Interviewer: A proline, the second of a consecutive pair in a loop, marks this site on a helix-turn-helix transcriptional regulator from Bacteroidales. The target is: MNEKKMEELIKKYSAIDRCPIRNVISHFSSKWGILILLVLGEAEKLRFNEIYKILPDISPKVLSSTLKSLEQDKLVTRTIYATIPPKVEYRISEDGRTLLPILQELSQWGLMKMAKE

The starting nanobody, numbered sequentially along its chain like the target, is: EVQLQASGGGLVQAGGSLRLSCAASRSTYRILVRGWYRQAPGKQRELVASILESGILVYPDSVKGRFAISRDNAENTVYLQMNSLKPEDTAVYYCNTLNEIDQEFWGQGTQVTVSS

Folding the sequences together gives this model.
Amino acid sequence: MNEKKMEELIKKYSAIDRCPIRNVISHFSSKWGILILLVLGEAEKLRFNEIYKILPDISPKVLSSTLKSLEQDKLVTRTIYATIPPKVEYRISEDGRTLLPILQELSQWGLMKMAKE
Amino acid sequence: EVQLQASGGGLVQAGGSLRLSCAASRSTYRILVRGWYRQAPGKQRELVASILESGILVYPDSVKGRFAISRDNAENTVYLQMNSLKPEDTAVYYCNTLNEIDQEFWGQGTQVTVSS
Repeated sequence: MNEKKMEELIKKYSAIDRCPIRNVISHFSSKWGILILLVLGEAEKLRFNEIYKILPDISPKVLSSTLKSLEQDKLVTRTIYATIPPKVEYRISEDGRTLLPILQELSQWGLMKMAKE
Repeated sequence: EVQLQASGGGLVQAGGSLRLSCAASRSTYRILVRGWYRQAPGKQRELVASILESGILVYPDSVKGRFAISRDNAENTVYLQMNSLKPEDTAVYYCNTLNEIDQEFWGQGTQVTVSS
């Protein structure tokens, strides 16, 4: 590795608050964020318990905190209905939907890797 | 997990006022919606007032301007101030919560009777 290449890498990755890939990663605090986005991308809307049925290995606490984080990042929207009974629904946002093709490509890479085994 | 205790009902003359209270026990999960509902004999339960976690208030037209929902977060309590009461407001009033993990809890009803 020459000195010019090292300087390019430092510039690209060392500015923690301005690095594009660090910013991308910050929106996925865990595997659960990616899974929830993929699930909501395939469904029009889901309630908390419906997401939990699809991903039953997540704890309710982790599901709640992950949904809150995705909402704060504006990748998921939450709508509260004051109906009888009241309900809360989650949807992938427009920003979240722009991310889906990238996550789907990642999923396809994983499926191809599994098939070689 | 959440216990709701509704109180404040009673008999009142038309044009009068009542204040209902709904105290909630401590909750592990955040409560996203708190509301008041009512059911008269032979009728379906209907929304009376709702307060969202954000502070947004929801009222049907039948009570708008006469009823006000409010909350005291320190006491885990919501209130329903009912003014200008009419005989058609006679019903059993129920409070309700929905938390962030989709659990719904209902209080026992409190009777409100408005005489002409």

What kind of evidence do we have?

Designer: Every structure and binding effect here is computed, with nothing measured. Each candidate carries swaps in the binder and is compared with the baseline, the best design so far.

Interviewer: What does Leu98Phe + Asp102Ser do in CDR3?

Designer: Predicted affinity decreases sharply. Leu98 lies against the target's Pro86, Lys87 and Val88, while Asp102 forms a salt bridge with its Arg47 and touches Phe48 and Asn49. Serine gives up that charge and phenylalanine adds bulk. Either could matter, but no reliable pose emerges.

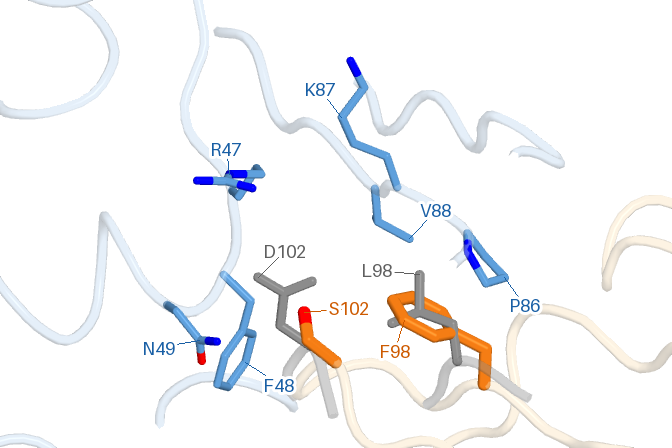
Leu98Phe + Asp102Ser near the target's Arg47 and Pro86, with old side chains gray, new ones orange and target residues blue. Only one of the repeated predictions is pictured each time, with dashes for its possible hydrogen bonds; the discussion ignores those that don't recur across predictions.

Interviewer: And Tyr29Lys + Leu98Gln + Glu104Asp?

Designer: This is expected to be a much weaker binder, with no dependable placement. Tyr29 in CDR1 only grazes the target's Pro60 and Lys61. Glutamine makes position 98 polar, and aspartate shortens a side chain resting on the target's Pro85, so packing may suffer.

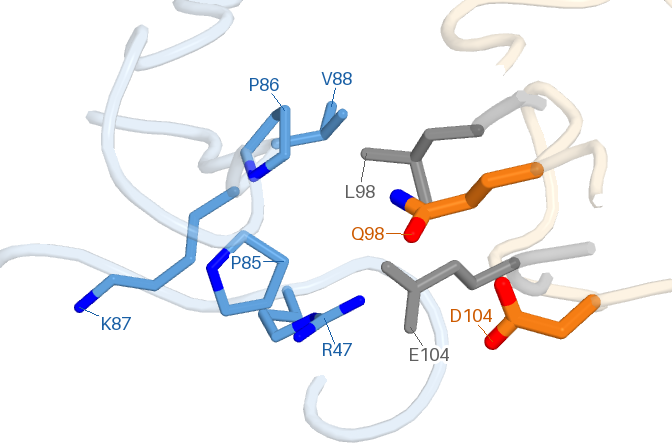
Leu98Gln and Glu104Asp with the target's Pro85, Pro86 and Val88.

Interviewer: How about Leu32Phe + Leu98Glu?

Designer: It is predicted to be damaging. Leu32 in CDR1 meets the target's Arg78 and Val88, so both leucines share that valine. A ring and a charge may fit there poorly, though the new pose is too uncertain to tell.

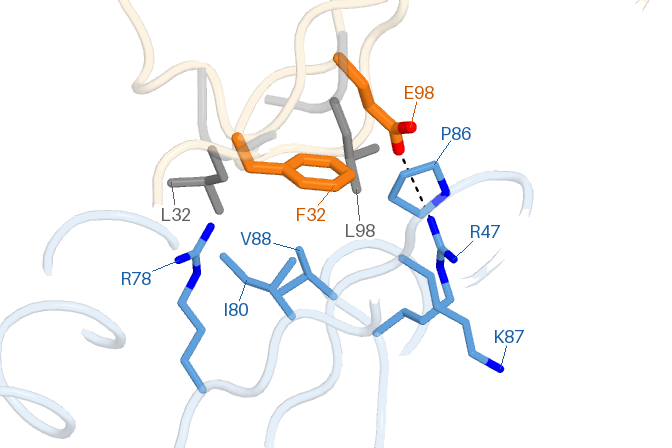
Leu32Phe + Leu98Glu with the target's Arg78, Pro86 and Val88.

Interviewer: What about Tyr29Arg + Asp102Asn?

Designer: Predicted affinity falls steeply, and the binder cannot be placed reliably. Asparagine keeps aspartate's shape but not its charge, which suggests the salt bridge to the target's Arg47 matters. Arg29 could contribute too.

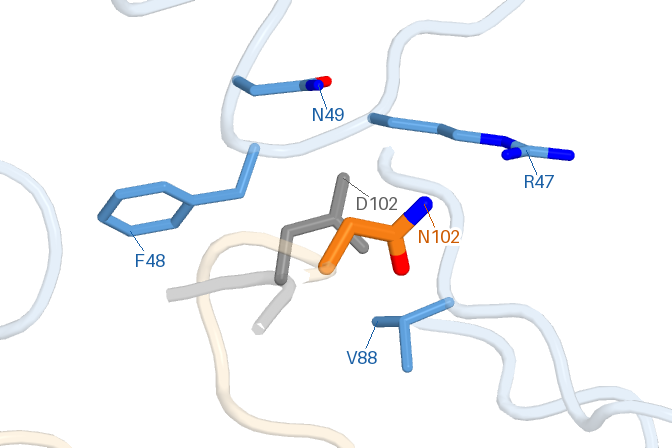
Asp102Asn with the target's Arg47, Phe48 and Asn49.

Interviewer: Tyr29Glu + Val58Met + Glu100Tyr?

Designer: The combination is predicted to be very damaging. Val58 in CDR2 touches the target's Ala82, and Glu100 in CDR3 hydrogen-bonds to its Ser64. Larger replacements might crowd those spots, but there is no trustworthy pose to check.

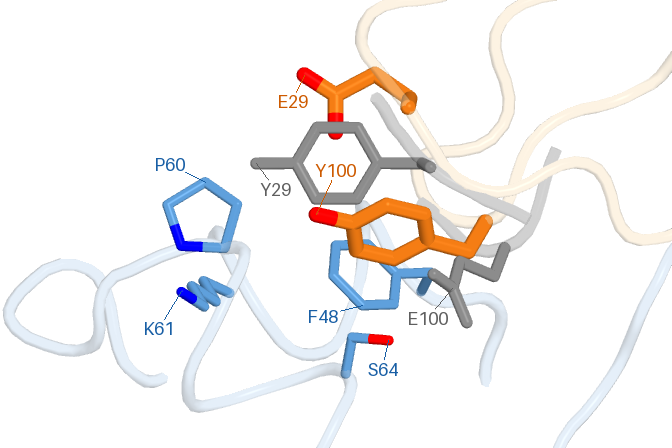
Glu100Tyr and Tyr29Glu with the target's Pro60, Lys61 and Ser64.

Interviewer: What happens with Asn96Met + Asp102Met?

Designer: A far weaker binder is expected, and its position is unresolved. Asn96 in CDR3 rests against the target's Pro86. Methionine is longer, and at 102 it offers the target's Arg47 no opposite charge.

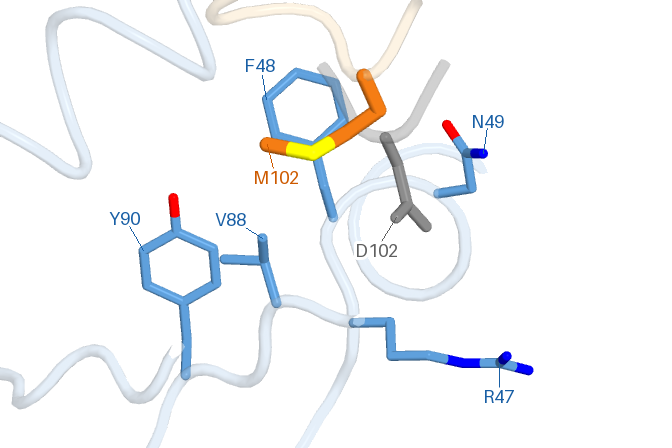
Asp102Met with the target's Arg47, Phe48 and Asn49.

Interviewer: And Tyr29Arg + Ser50Trp + Asp102Tyr?

Designer: Predicted affinity decreases greatly, without a credible pose. Ser50 in CDR2 just brushes the target's Ala82, and tryptophan may need more room than exists there. Tyrosine also removes the charge facing the target's Arg47.

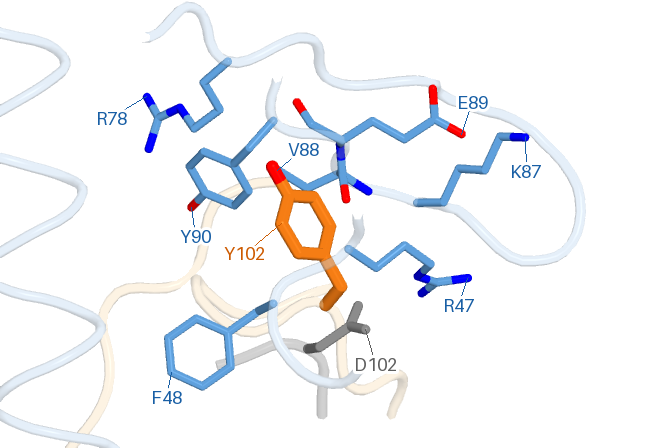
Asp102Tyr laid onto the earlier design's pose, with the target's Arg47, Phe48 and Tyr90.

Interviewer: How does Leu32Tyr + Leu98Tyr + Glu100Tyr fare?

Designer: It is predicted to be severely damaging. Rings replace the leucines at the target's Val88 and the glutamate at its Ser64. Crowding is plausible, but the modelling settles on no clear arrangement. The starting design remains the baseline.

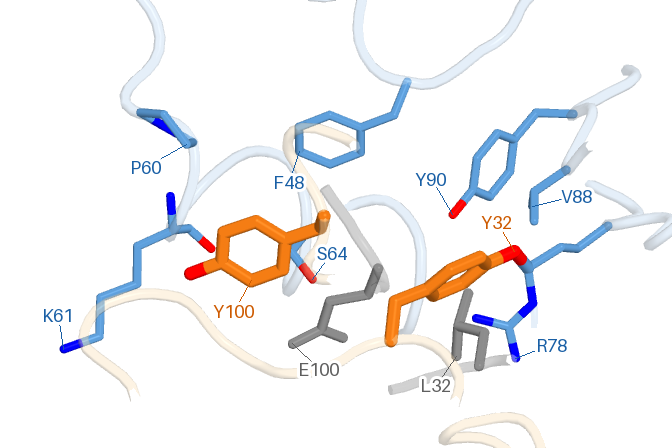
Glu100Tyr and Leu32Tyr with the target's Ser64, Arg78 and Val88.

Interviewer: Val33Leu + Ile101Ser + Asp102Glu?

Designer: This is predicted to be tolerated, about level with the baseline, which stays. Glu102 keeps the salt bridge to the target's Arg47 and hydrogen-bonds to the Val88 backbone. Ser101 trades contact with the target's Phe48 and Pro60 for a hydrogen bond to Asn49. Leu33 in CDR1 holds the target's Ile80 but loses Pro86.

The pose shifts too. The binder's Arg30 gains a salt bridge with the target's Glu71, while framework Tyr37 leaves the target's Thr83 and Ile84. Gains and losses seem to cancel.

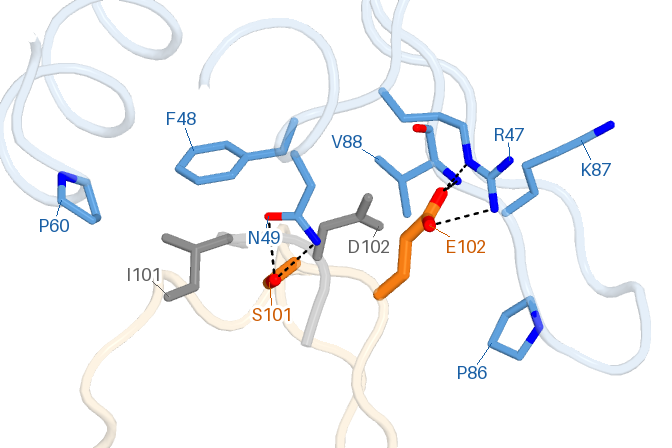
Asp102Glu and Ile101Ser with the target's Arg47, Asn49 and Val88.

Interviewer: What about Ile101Asn + Asp102Glu?

Designer: Here predicted affinity drops heavily, and no convincing pose appears. Glu102 is shared with the previous candidate, so keeping the charge is evidently not enough. Asparagine may replace isoleucine at the target's Phe48 less well than serine does, or the absence of Leu33 may matter.

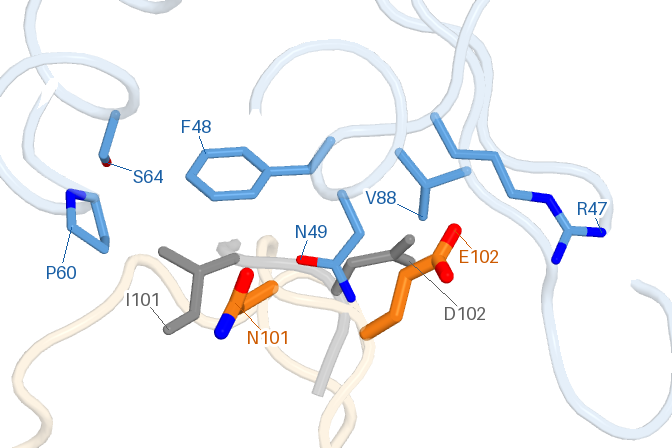
Ile101Asn + Asp102Glu with the target's Arg47, Phe48 and Pro60.

Interviewer: And Val33Ile + Gln103Glu?

Designer: It is predicted to be advantageous and becomes the baseline. Ile33 keeps valine's contacts with the target's Ile80 and Pro86 and adds Ala82. An extra carbon on the same branched shape plausibly fills this nonpolar patch better. Position 103 in CDR3 has no lasting contact before or after, but the swaps come together, so neither gets sole credit.

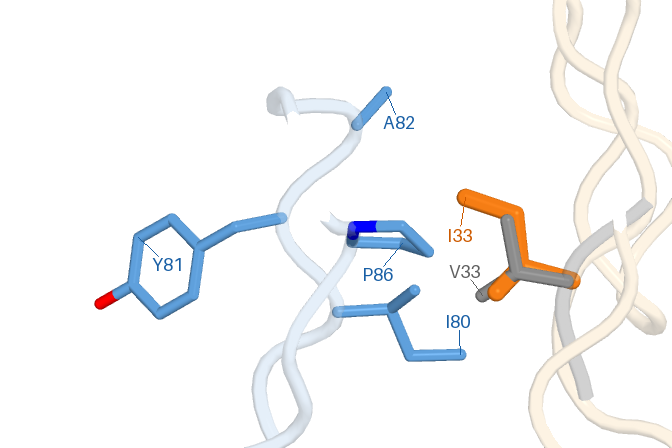
Val33Ile with the target's Ile80, Ala82 and Pro86.

Interviewer: What does Ser50Thr + Leu98Arg + Glu100Asp do to that baseline?

Designer: It is expected to give a weaker binder. Thr50 reaches the target's Pro86 and Asp100 keeps the hydrogen bond to Ser64, but Arg98 abandons leucine's contacts, perhaps because the target's nearby Arg47 and Lys87 are also positive. The binder's Ile33 loses Ala82, and its Tyr37 loses Thr83 and Ile84.

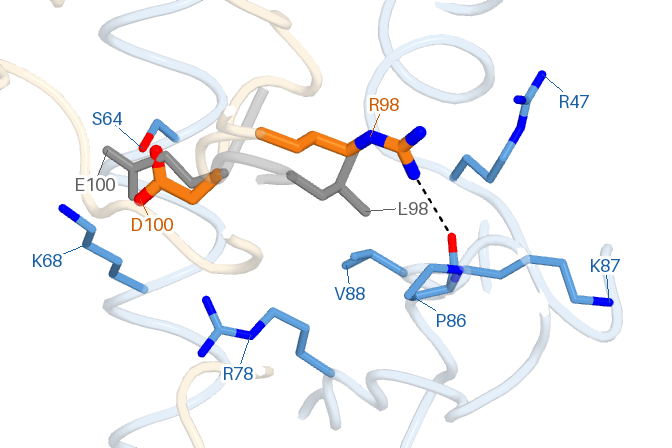
Glu100Asp and Leu98Arg with the target's Arg47, Ser64 and Lys87.

Interviewer: Tyr29Arg + Arg30Pro, in CDR1?

Designer: Predicted affinity decreases. Arg30 sits near the target's positive Lys68 and Arg78, so proline should relieve repulsion, but it also gives up packing against Lys68. Arg29 only skims the target's Pro60, and the binder's Ile101 loses that residue. The losses may outweigh the relief.

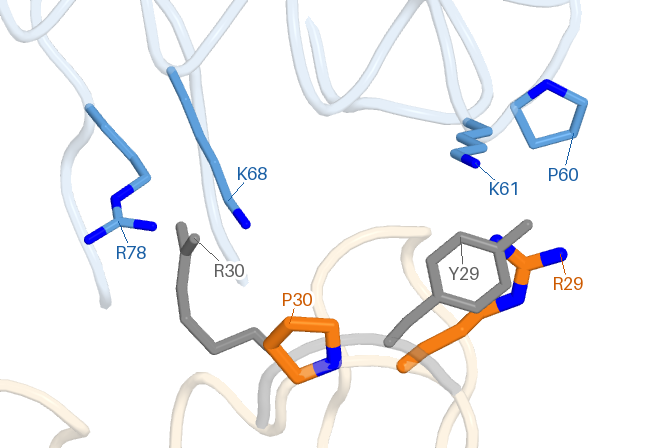
Tyr29Arg + Arg30Pro with the target's Pro60, Lys68 and Arg78.

Interviewer: How about Leu52Tyr + Leu98Tyr + Glu100Gln?

Designer: A much weaker binder is expected, with no reliable pose. Leu52 in CDR2 lies against the target's Ile80. Rings again replace leucines and may be too bulky, while the residue facing the target's Ser64 loses its charge.

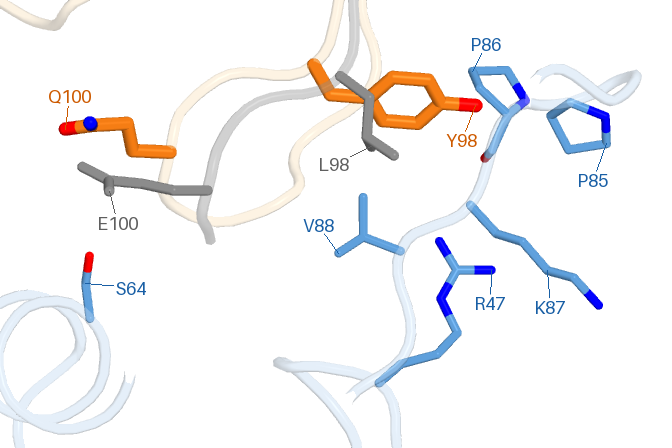
Glu100Gln and Leu98Tyr laid onto the earlier design's pose, with the target's Ser64, Pro86 and Val88.

Interviewer: And Ser50His + Leu52Ser?

Designer: The pair is predicted to be highly damaging. His50 presses against the target's Ala82, but the binder's Ile33 and framework Leu47 lose that residue, and its Asn96 loses Pro86. Little Ser52 hardly reaches the target's Ile80. Histidine may displace its neighbors while serine leaves a nonpolar surface uncovered.

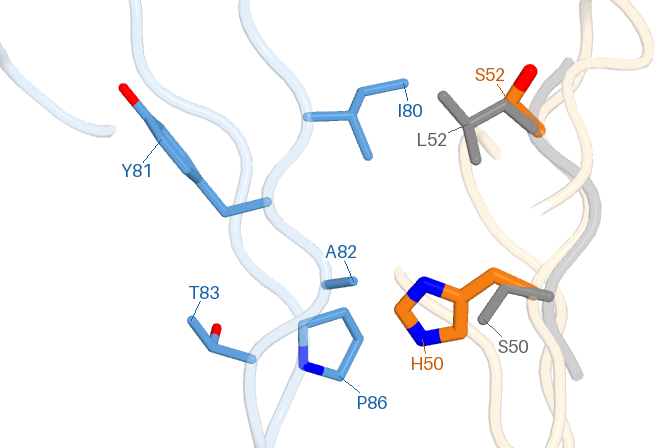
Ser50His + Leu52Ser with the target's Ile80, Ala82 and Pro86.

Interviewer: What about Tyr29Arg + Arg30Pro + Ser54Asn?

Designer: Predicted affinity increases, making this the baseline. Only Ser54Asn in CDR2 separates it from the earlier CDR1 pair, so that swap makes the difference in this setting. The contacts don't explain how, since none of the new residues holds the target steadily.

The pose does shift. The binder's Leu47 gains the target's Pro85, Ser50 gains Pro86, and Leu52 gains Ala82. Meanwhile its Ile33 loses Ala82, and Tyr37 loses Thr83 and Ile84.

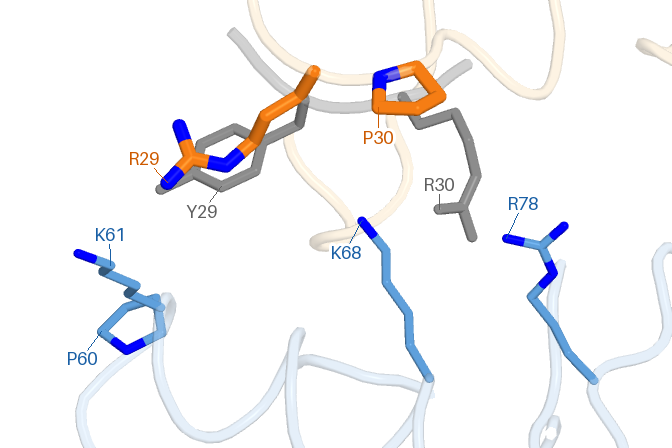
Arg30Pro and Tyr29Arg with the target's Pro60, Lys68 and Arg78.

Interviewer: From there, Leu52Met + Leu98Glu + Ile101Tyr?

Designer: Predicted affinity decreases substantially. Met52 keeps the target's Ile80, Ala82 and Pro86, and Tyr101 extends from Phe48 to Pro60 and Ser64. Position 98 is peripheral in this pose with either residue. The binder's Ile33 loses the target's Ile80, and its framework Pro60 loses Ile84. Those losses may count, but with gains alongside, the contacts don't fully explain the drop.

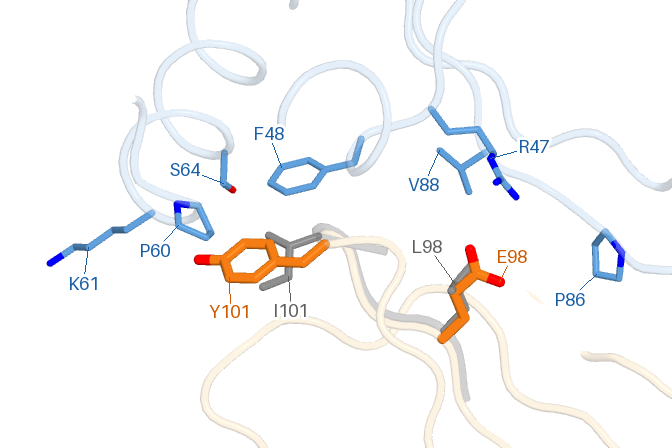
Ile101Tyr and Leu98Glu with the target's Phe48, Ser64 and Pro86.

Interviewer: And Ile33Val + Leu52Asp + Asp102Ser?

Designer: This is predicted to be very damaging, and the pose is unresolved. Valine trims the side chain facing the target's Ile80 and Pro86, aspartate puts a charge on that nonpolar patch, and serine forfeits the Arg47 salt bridge.

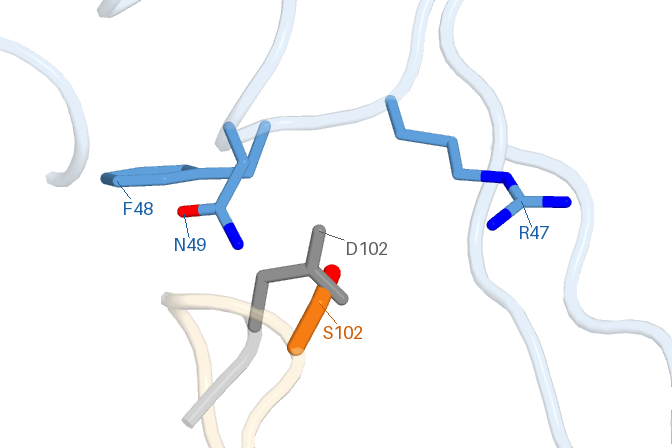
Asp102Ser with the target's Arg47, Phe48 and Asn49.

Interviewer: Which design comes out best overall?

Designer: The one carrying Tyr29Arg + Arg30Pro + Val33Ile + Ser54Asn + Gln103Glu. It is expected to be a much stronger binder than the start, with moderate confidence in its modelled interface. Its sequence is: EVQLQASGGGLVQAGGSLRLSCAASRSTRPILIRGWYRQAPGKQRELVASILENGILVYPDSVKGRFAISRDNAENTVYLQMNSLKPEDTAVYYCNTLNEIDEEFWGQGTQVTVSS

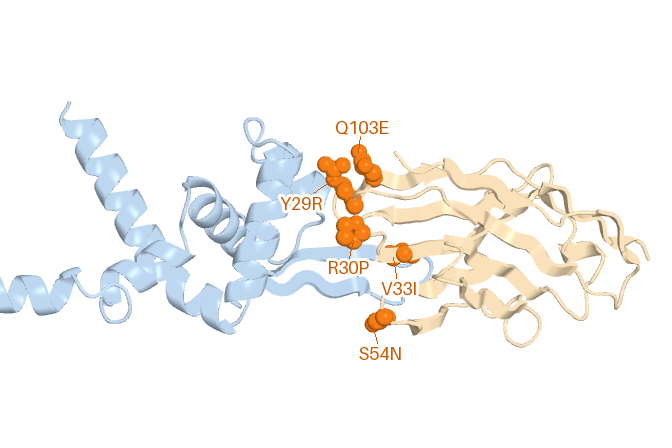
The whole final complex, with the target pale blue, the binder pale orange and side chains that differ from the start as orange spheres.

Interviewer: So what does this target want from a binder?

Designer: The predictions favor medium-sized nonpolar side chains along its strands and proline loop. The binder's Ile33 and Leu52 cover Ile80 and Pro86, Val58 meets Ala82, Leu32 meets Val88, and framework Leu47 and Pro60 meet Ile84. Nearby, the binder's Ile101 covers the target's Phe48.

They also favor acids opposite the target's positive residues: Asp102 with Arg47, Glu53 with Arg78, and Glu100 with Lys68 in the final pose. Every candidate that removes the charge at 102 or replaces Leu98 is predicted to be weaker, although Leu98 ends up with little contact.

Since the swaps come in groups, the cautions are inferences. The predictions favor keeping position 50 small, avoiding aromatic rings at 32, 98 and 100, and keeping polar or charged side chains out of position 52.